The target is the IIB component of the N,N'-diacetylchitobiose-specific phosphotransferase system, which bacteria use to take up this sugar. The site is a methionine-rich surface of helices and loops, and the binder is a 123-residue nanobody.

Target sequence: MKKIMLCCSAGMSTSLLVKKMIAEAEQRGLPVEINAFGVAEFDRQVGHYQVVLLGPQVKYMQKDLQKQADKYGIRVEPINMMDYGMQKGGAVLDFALSLIDNKN

Starting nanobody: QVQLQESGGGLVQAGGSLRLSCTTSGRTDLILLLSWFRQAPGEEREFVGAIEVLSGTTYYADSVKGRFTISRDNAKNTFYLQMNSLKTEDTAVYYCAALALDARGPDVVYDYWGQGTQVTVSS

Predicted structure:
């Protein structure tokens, strides 16, 4: 099972994208766990996931969040702005899976 | 908050051109992505194109690529959609929408929308 975390400023603006990513994974028959959390939850949640994707409002925090995630070997990467803006669940899912497969 | 207002819609013959404007006001410094959508009667709202505010990078749906161009006038707080080589299938209500840094609404990507402007392309 692939475990993917999305992170945003208040835990609300990425929930629609999570739903679209889950729907895409279900169509592919991929077992996934995908959840969204606000940045305040990051320290508590990150160790339970294999990758973290950042919403556009918290992209500026990437370097600091990556340093916190480095102890778990987990990549923290911003979502492509256009994929977010178009809510391309499949593209974002592919991006997350590639990061899990290419650890570091 | 951010306010958006579209203008410049109208009736135009196929093959013609039209320029839409999206005038922004309020906390416009918070806008990250400015996007254009359109909705024809009986259809879902569809993406037309977007501009990333900081980089100026533009994106377009395949159906309009090469015919539509998005630009910005910072002095007027206005974004433009230049529509060339118009086709009857471009007939729709066109909306501008903003993804902003302070947008925190549940289950929404774009928290700020204009009221829309009608574009009608006759054959």
């Amino acid at each position: 099972m692939k475990k993917i975390m999305l992170c945003c400023s208040a835990g609300m603006s990425t929930s629609l994208l999570v739903k679209k990513m889950i729907a895409e994974a279900e169509q592919r028959g991929l077992p996934v766990e995908i959840n969204a959390f606000g940045v305040a939850e990051f320290d508590r949640q990150v160790g339970h996931y294999q990758v973290v994707l950042l919403g556009p409002q918290v992209k500026y925090m990437q370097k600091d969040l990556q340093k916190q995630a480095d102890k778990y070997g987990i990549r923290v990467e911003p979502i492509n702005m256009m994929d977010y803006g178009m809510q391309k669940g499949g593209a974002v899912l592919d991006f997350a899976l590639s990061l899990i497969d290419n650890k570091n | 908050q951010v306010q958006l207002q579209e203008s410049g819609g109208g009736l135009v013959q196929a093959g013609g051109s039209l320029r839409l404007s999206c005038t922004t006001s309020g906390r416009t410094d918070l806008i990250l992505l400015l996007s254009w959508f359109r909705q024809a009667p009986g259809e879902e709202r569809e993406f037309v194109g977007a501009i990333e505010v900081l980089s100026g990078t533009t994106y377009y749906a395949d159906s309009v690529k090469g015919r539509f161009t998005i630009s910005r006038d910072n002095a007027k707080n206005t974004f433009y959609l230049q529509m060339n080589s118009l086709k009857t299938e471009d007939t729709a209500v066109y909306y501008c929408a903003a993804l902003a840094l302070d947008a925190r609404g549940p289950d929404v990507v774009y928290d700020y929308w204009g009221q829309g402007t009608q574009v009608t392309v006759s054959s």

All structures and binding outcomes here are computed, and none has been measured. Numbering is sequential along each chain, with no antibody scheme.

In the starting model, the nanobody's CDR1, CDR2 and framework residue F47 together cover target P56, M81, M82 and M86. CDR3 reaches target P56, Q57, Y84, G85 and Q87, as well as M12, S15 and K19. Each variant adds one substitution to the parent, meaning the best design so far, and is compared with it.

Where does the V109E variant land relative to the parent? Below it, in predicted binding. V109, in CDR3, rests against target Y84, G85 and Q87, whereas the glutamate variant cannot be placed reliably on the target. A likely reason is that a carboxylate pays to shed its water in a spot that suits a small nonpolar group.

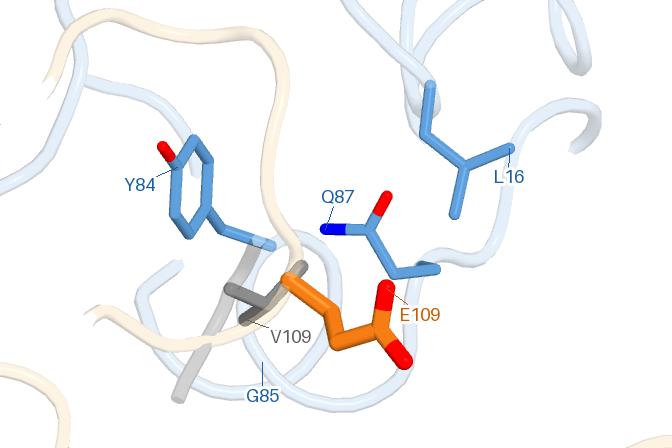
V109E beside target L16, Y84, G85 and Q87, with the old side chain in gray, the new one in orange and target residues in blue. These views use one predicted model apiece and draw its polar contacts as dashes; some don't hold up in repeat predictions, and the text doesn't count them.

Does Y59V cost us anything in binding to the target? No, it gains predicted binding and becomes the parent. The CDR2 tyrosine touches target M82, while valine touches both M82 and M86. Binder F47 loses contact with target M82, and binder V109 with target G85, but a compact side chain meeting both methionines may outweigh those losses.

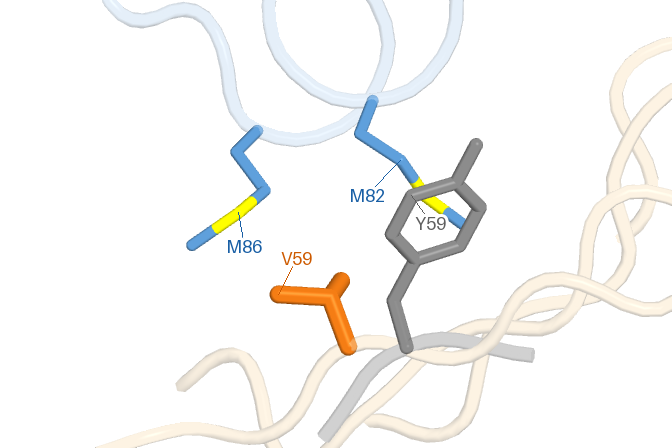
Y59V with target M82 and M86.

So if we introduce Y110F, does binding go down? Yes, it is predicted to drop. Both rings at this CDR3 position lie against target G85, but phenylalanine lacks the hydroxyl that hydrogen-bonds to the G85 backbone. Binder D107 also loses its hydrogen bond to target S15, and although binder V109 regains contact with G85, that apparently does not compensate.

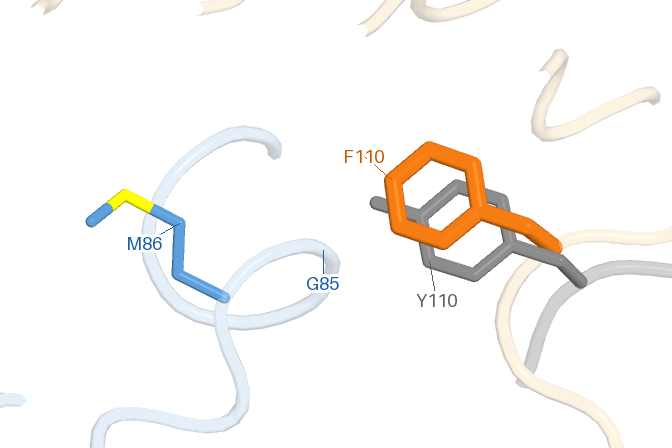
Y110F with target G85 and M86.

Does D107L make this binder stickier to the target? No, it is modelled as less sticky. In CDR3, D107 sits against target M12, shares a backbone-to-backbone hydrogen bond with it, and also hydrogen-bonds to target S15. Leucine only grazes target T14, while binder P106 picks up target A10. This patch seems to favor a short polar side chain that helps hold the loop in place.

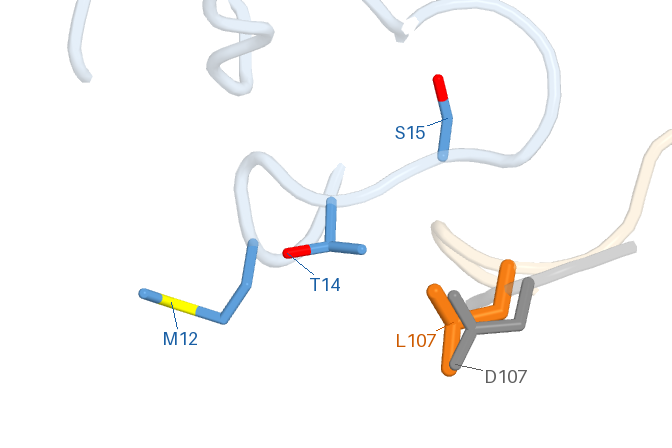
D107L with target M12, T14 and S15.

Would leaving A103R off the panel mean missing a better binder? No, predicted binding declines. A103, also in CDR3, tucks against target Q57, which the much longer arginine hardly contacts. Alanine's small size probably allows a close approach that a long, charged side chain cannot reproduce.

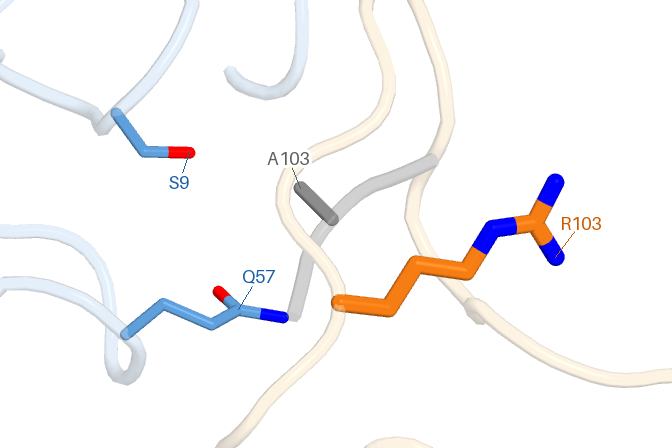
A103R with target S9 and Q57.

Where does R104D land relative to the parent? On par in the prediction, so it is not carried forward. Neither residue at this CDR3 position makes a lasting contact with the target, which may be why a charge reversal matters so little. Binder A103 loses its contact with target Q57 at no evident cost.

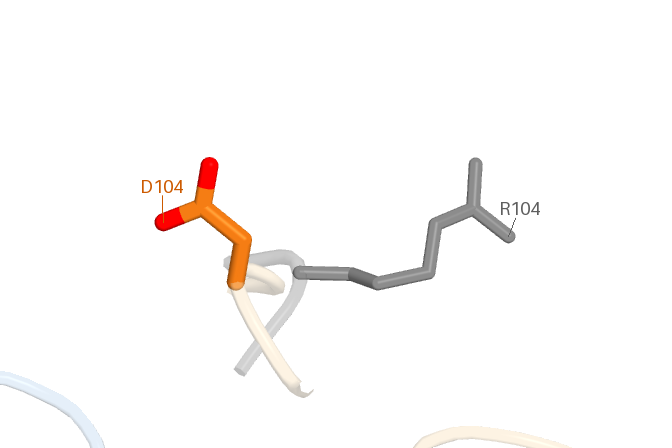
R104D, with no target residue near enough to draw.

Does L33D cost us anything in binding? Yes, a great deal of predicted binding is lost. L33, in CDR1, nestles against target M81 and M82, and with aspartate the model finds no dependable binding arrangement. Methionine side chains offer a carboxylate no good partner, so the substitution probably trades a hydrophobic contact for a poorly solvated charge.

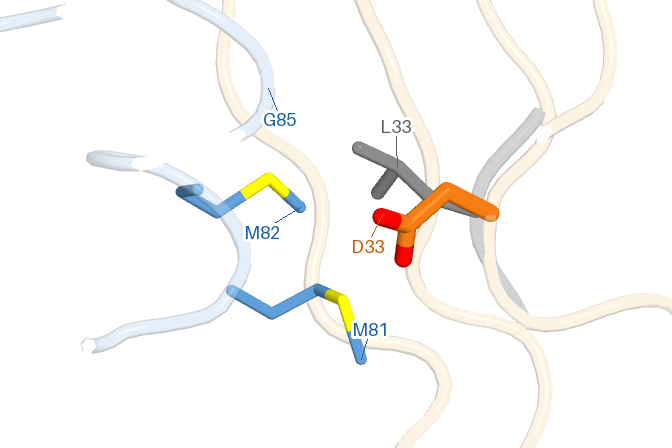
L33D laid onto the parent's pose, with target M81, M82 and G85.

If we introduce L99E, does binding go down? Yes, it drops steeply in the prediction. L99, in CDR3, lies against the rings of target P56 and Y84, and the variant has no trustworthy docked structure. Those rings provide a largely nonpolar surface, which plausibly suits leucine far better than charged glutamate.

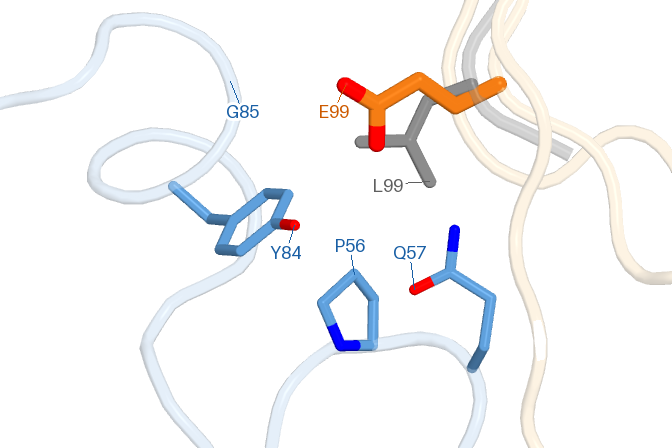
L99E laid onto the parent's pose, with target P56, Q57, Y84 and G85.

Does V59W make the binder stickier? No, it is expected to be less sticky. Tryptophan keeps target M82 but gives up M86, and contacts also disappear between binder A50 and target M82 and between binder A103 and target Q57. Like the original tyrosine, it reaches just one methionine, suggesting that bulky rings fit this CDR2 position less well.

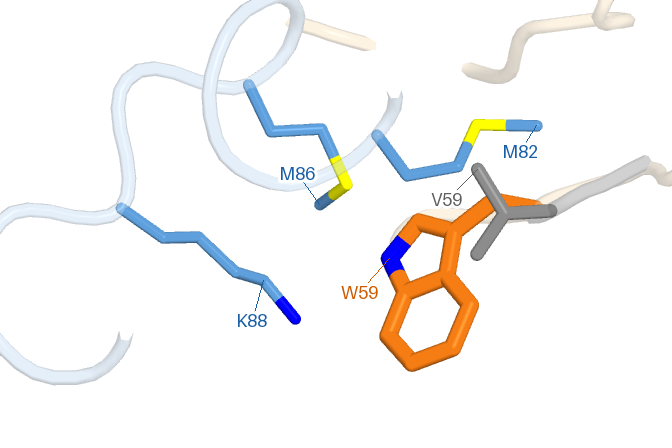
V59W with target M82, M86 and K88.

Would passing over T58V mean missing a better binder? No, it is predicted to bind about the same, and the parent stays. Replacing threonine's hydroxyl with a methyl keeps the shape of this CDR2 residue, and both versions merely brush target M82. Extra hydrophobicity seems to earn little at the fringe of the interface.

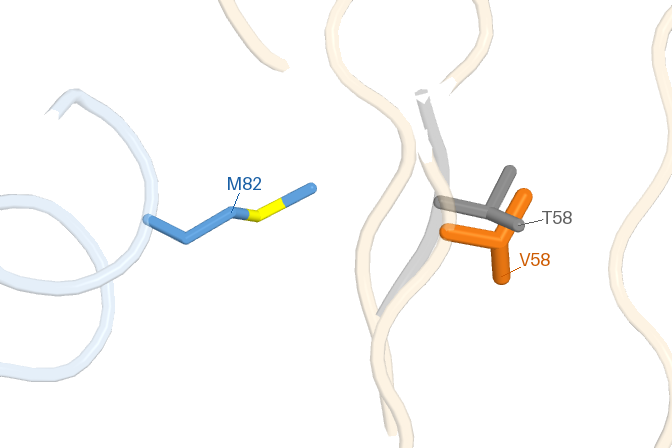
T58V with target M82.

Where does L33Y land relative to the parent? Far below it, as computed. Leucine's contacts with target M81 and M82 give way to a complex too uncertain to interpret. Tyrosine is uncharged but larger and more rigid, so this result and L33D together suggest that the CDR1 position needs a suitable shape as well as nonpolar character.

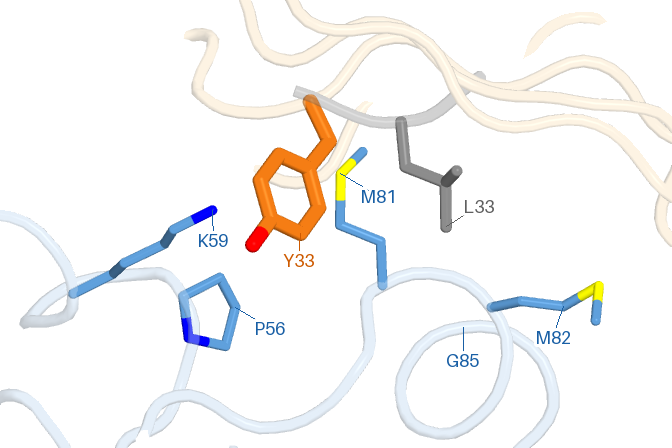
L33Y with target P56, K59, M81, M82 and G85.

Does V59Q cost us any binding? No, predicted binding improves, and this variant becomes the parent. Glutamine keeps valine's contacts with target M82 and M86 and adds a hydrogen bond to target K88, while binder E52 gains contact with M82. Its slender stem can plausibly lie along the methionines and leave the amide free for a polar partner. Of the four residues seen at this CDR2 position, the two that reach both methionines fare best.

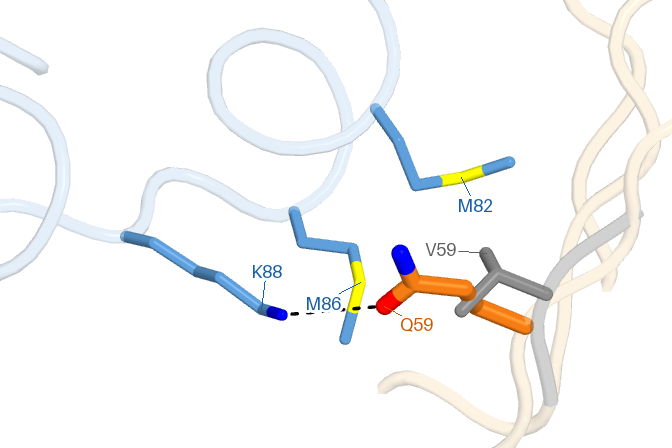
V59Q with target M82, M86 and K88.

So if we introduce E52F, does binding go down? Yes, the predicted drop is large. E52, in CDR2, leans on target M81 and M82, and phenylalanine leaves the binder without a convincing placement. A ring might seem a natural partner for methionine, but it may be too bulky here, or glutamate's polar tip may help support the loop. The contacts do not settle which.

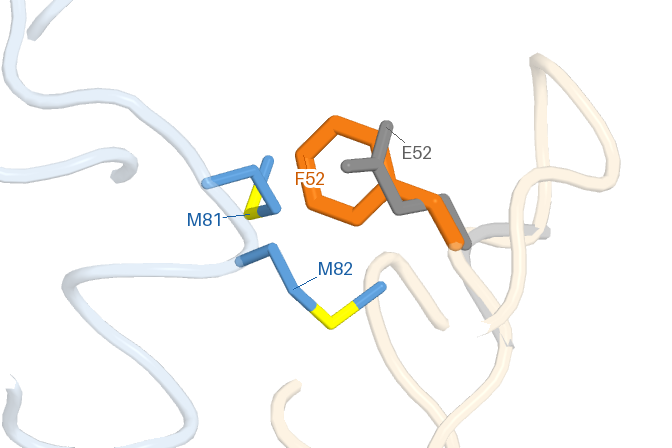
E52F laid onto the parent's pose, with target M81 and M82.

Does L33Y make the binder stickier now that the parent carries Q59? No, it is again predicted to be far less sticky. In this parent, leucine still contacts target M81 and M82, and the tyrosine variant still cannot be positioned with confidence. The change in CDR2 apparently does nothing to accommodate a ring in CDR1.

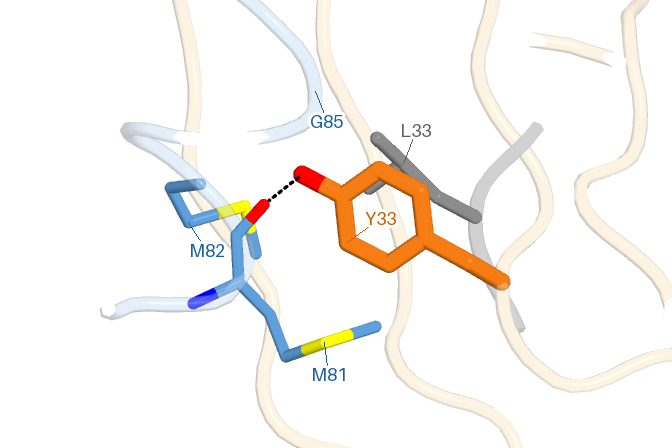
L33Y in the Q59 parent, with target M81, M82 and G85.

Would skipping R104D in this parent mean missing a better binder? No, computed binding is about the same, and arginine stays. Arginine has no persistent partner on the target, and aspartate only skims target M12. Similar results in two parents suggest that this CDR3 side chain contributes little to the interface.

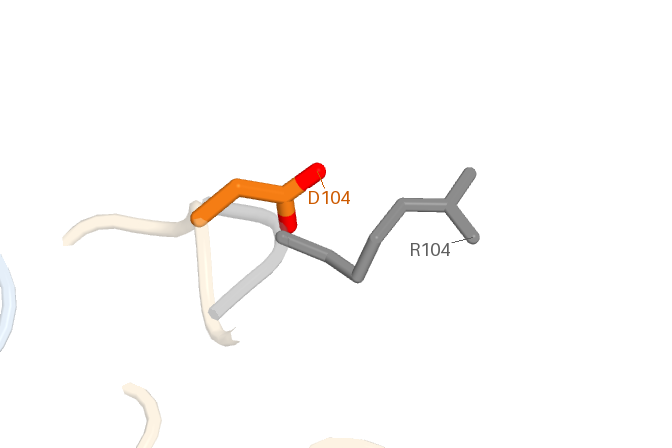
R104D in the Q59 parent, with no target residue close enough to show.

Where does T57S land relative to the parent? Level with it in predicted binding, so it is not kept. Serine removes a methyl group from this CDR2 position, and both residues make only glancing contact with target M82. As at neighboring position 58, there seems to be little packing at stake.

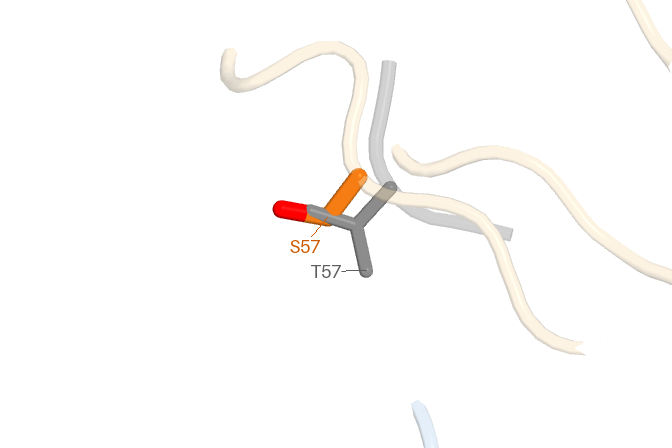
T57S, with no target residue near enough to draw.

Does D111S cost us anything in binding? No, it gains in the prediction and becomes the parent. Neither aspartate nor serine at this CDR3 position touches the target consistently, so the contacts do not explain the gain. Removing a charge next to binder Y110 might change how the loop settles, but that is conjecture.

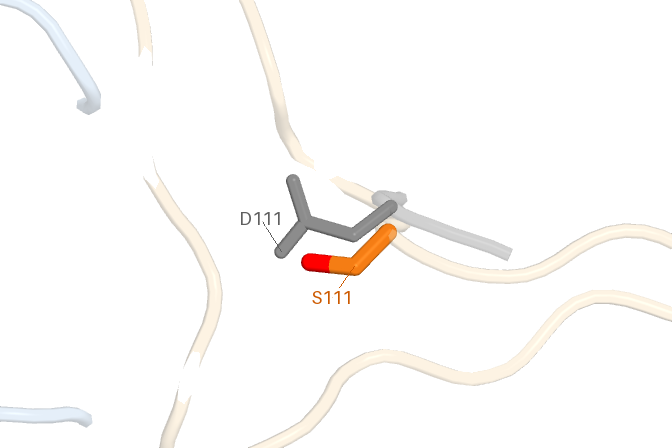
D111S, with no target residue close enough to show.

If we introduce Y110I, does binding go down? Yes, predicted binding falls sharply. Tyrosine lies on target G85 and hydrogen-bonds to its backbone, whereas the isoleucine variant yields no reliable complex. Phenylalanine, which keeps the ring, cost less in an earlier parent, suggesting that ring and hydroxyl both contribute at this CDR3 position.

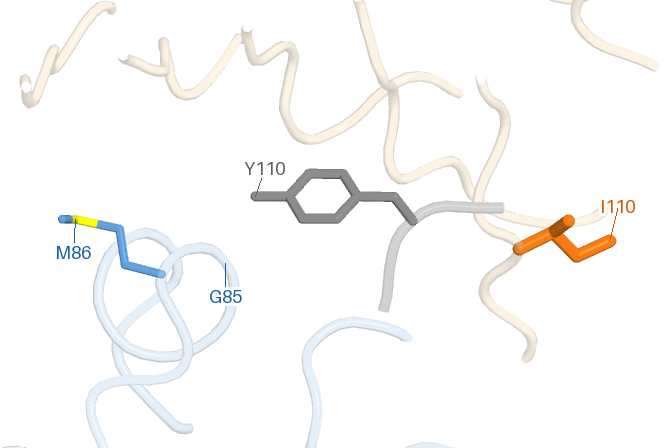
Y110I laid onto the parent's pose, with target G85 and M86.

The best design overall carries Y59Q, reached by way of valine, and D111S. It is predicted to bind far better than the starting nanobody, with moderate confidence in the modelled interface.

Final sequence: QVQLQESGGGLVQAGGSLRLSCTTSGRTDLILLLSWFRQAPGEEREFVGAIEVLSGTTQYADSVKGRFTISRDNAKNTFYLQMNSLKTEDTAVYYCAALALDARGPDVVYSYWGQGTQVTVSS

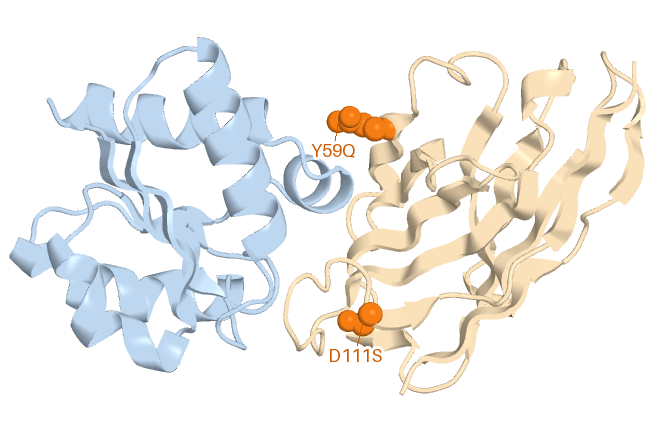
The final complex, with the target in pale blue, the binder in pale orange and the substituted side chains Q59 and S111 as orange spheres.

The predictions favor a binder that covers target M81, M82 and M86 with closely fitting side chains. That means leucine at binder position 33, glutamate over phenylalanine at 52, and a nonaromatic residue at 59 that reaches both M82 and M86. Glutamine does best there, although its hydrogen bond to target K88 does not persist in the final model. Binder L32, F47 and A50 also touch this patch but were never varied.

In CDR3, the predictions favor nonpolar L99 and V109 against target Y84, and tyrosine at 110 for its ring and its hydrogen bond to the target G85 backbone. They also prefer alanine to arginine at 103, aspartate to leucine at 107 and serine to aspartate at 111, though none of these three holds a steady contact in the final model. Binder positions 57, 58 and 104 tolerate the substitutions tried. The changes to avoid, on these predictions, are negative charge at 33, 99 or 109, aromatic bulk at 33, 52 or 59, and loss of the tyrosine at 110.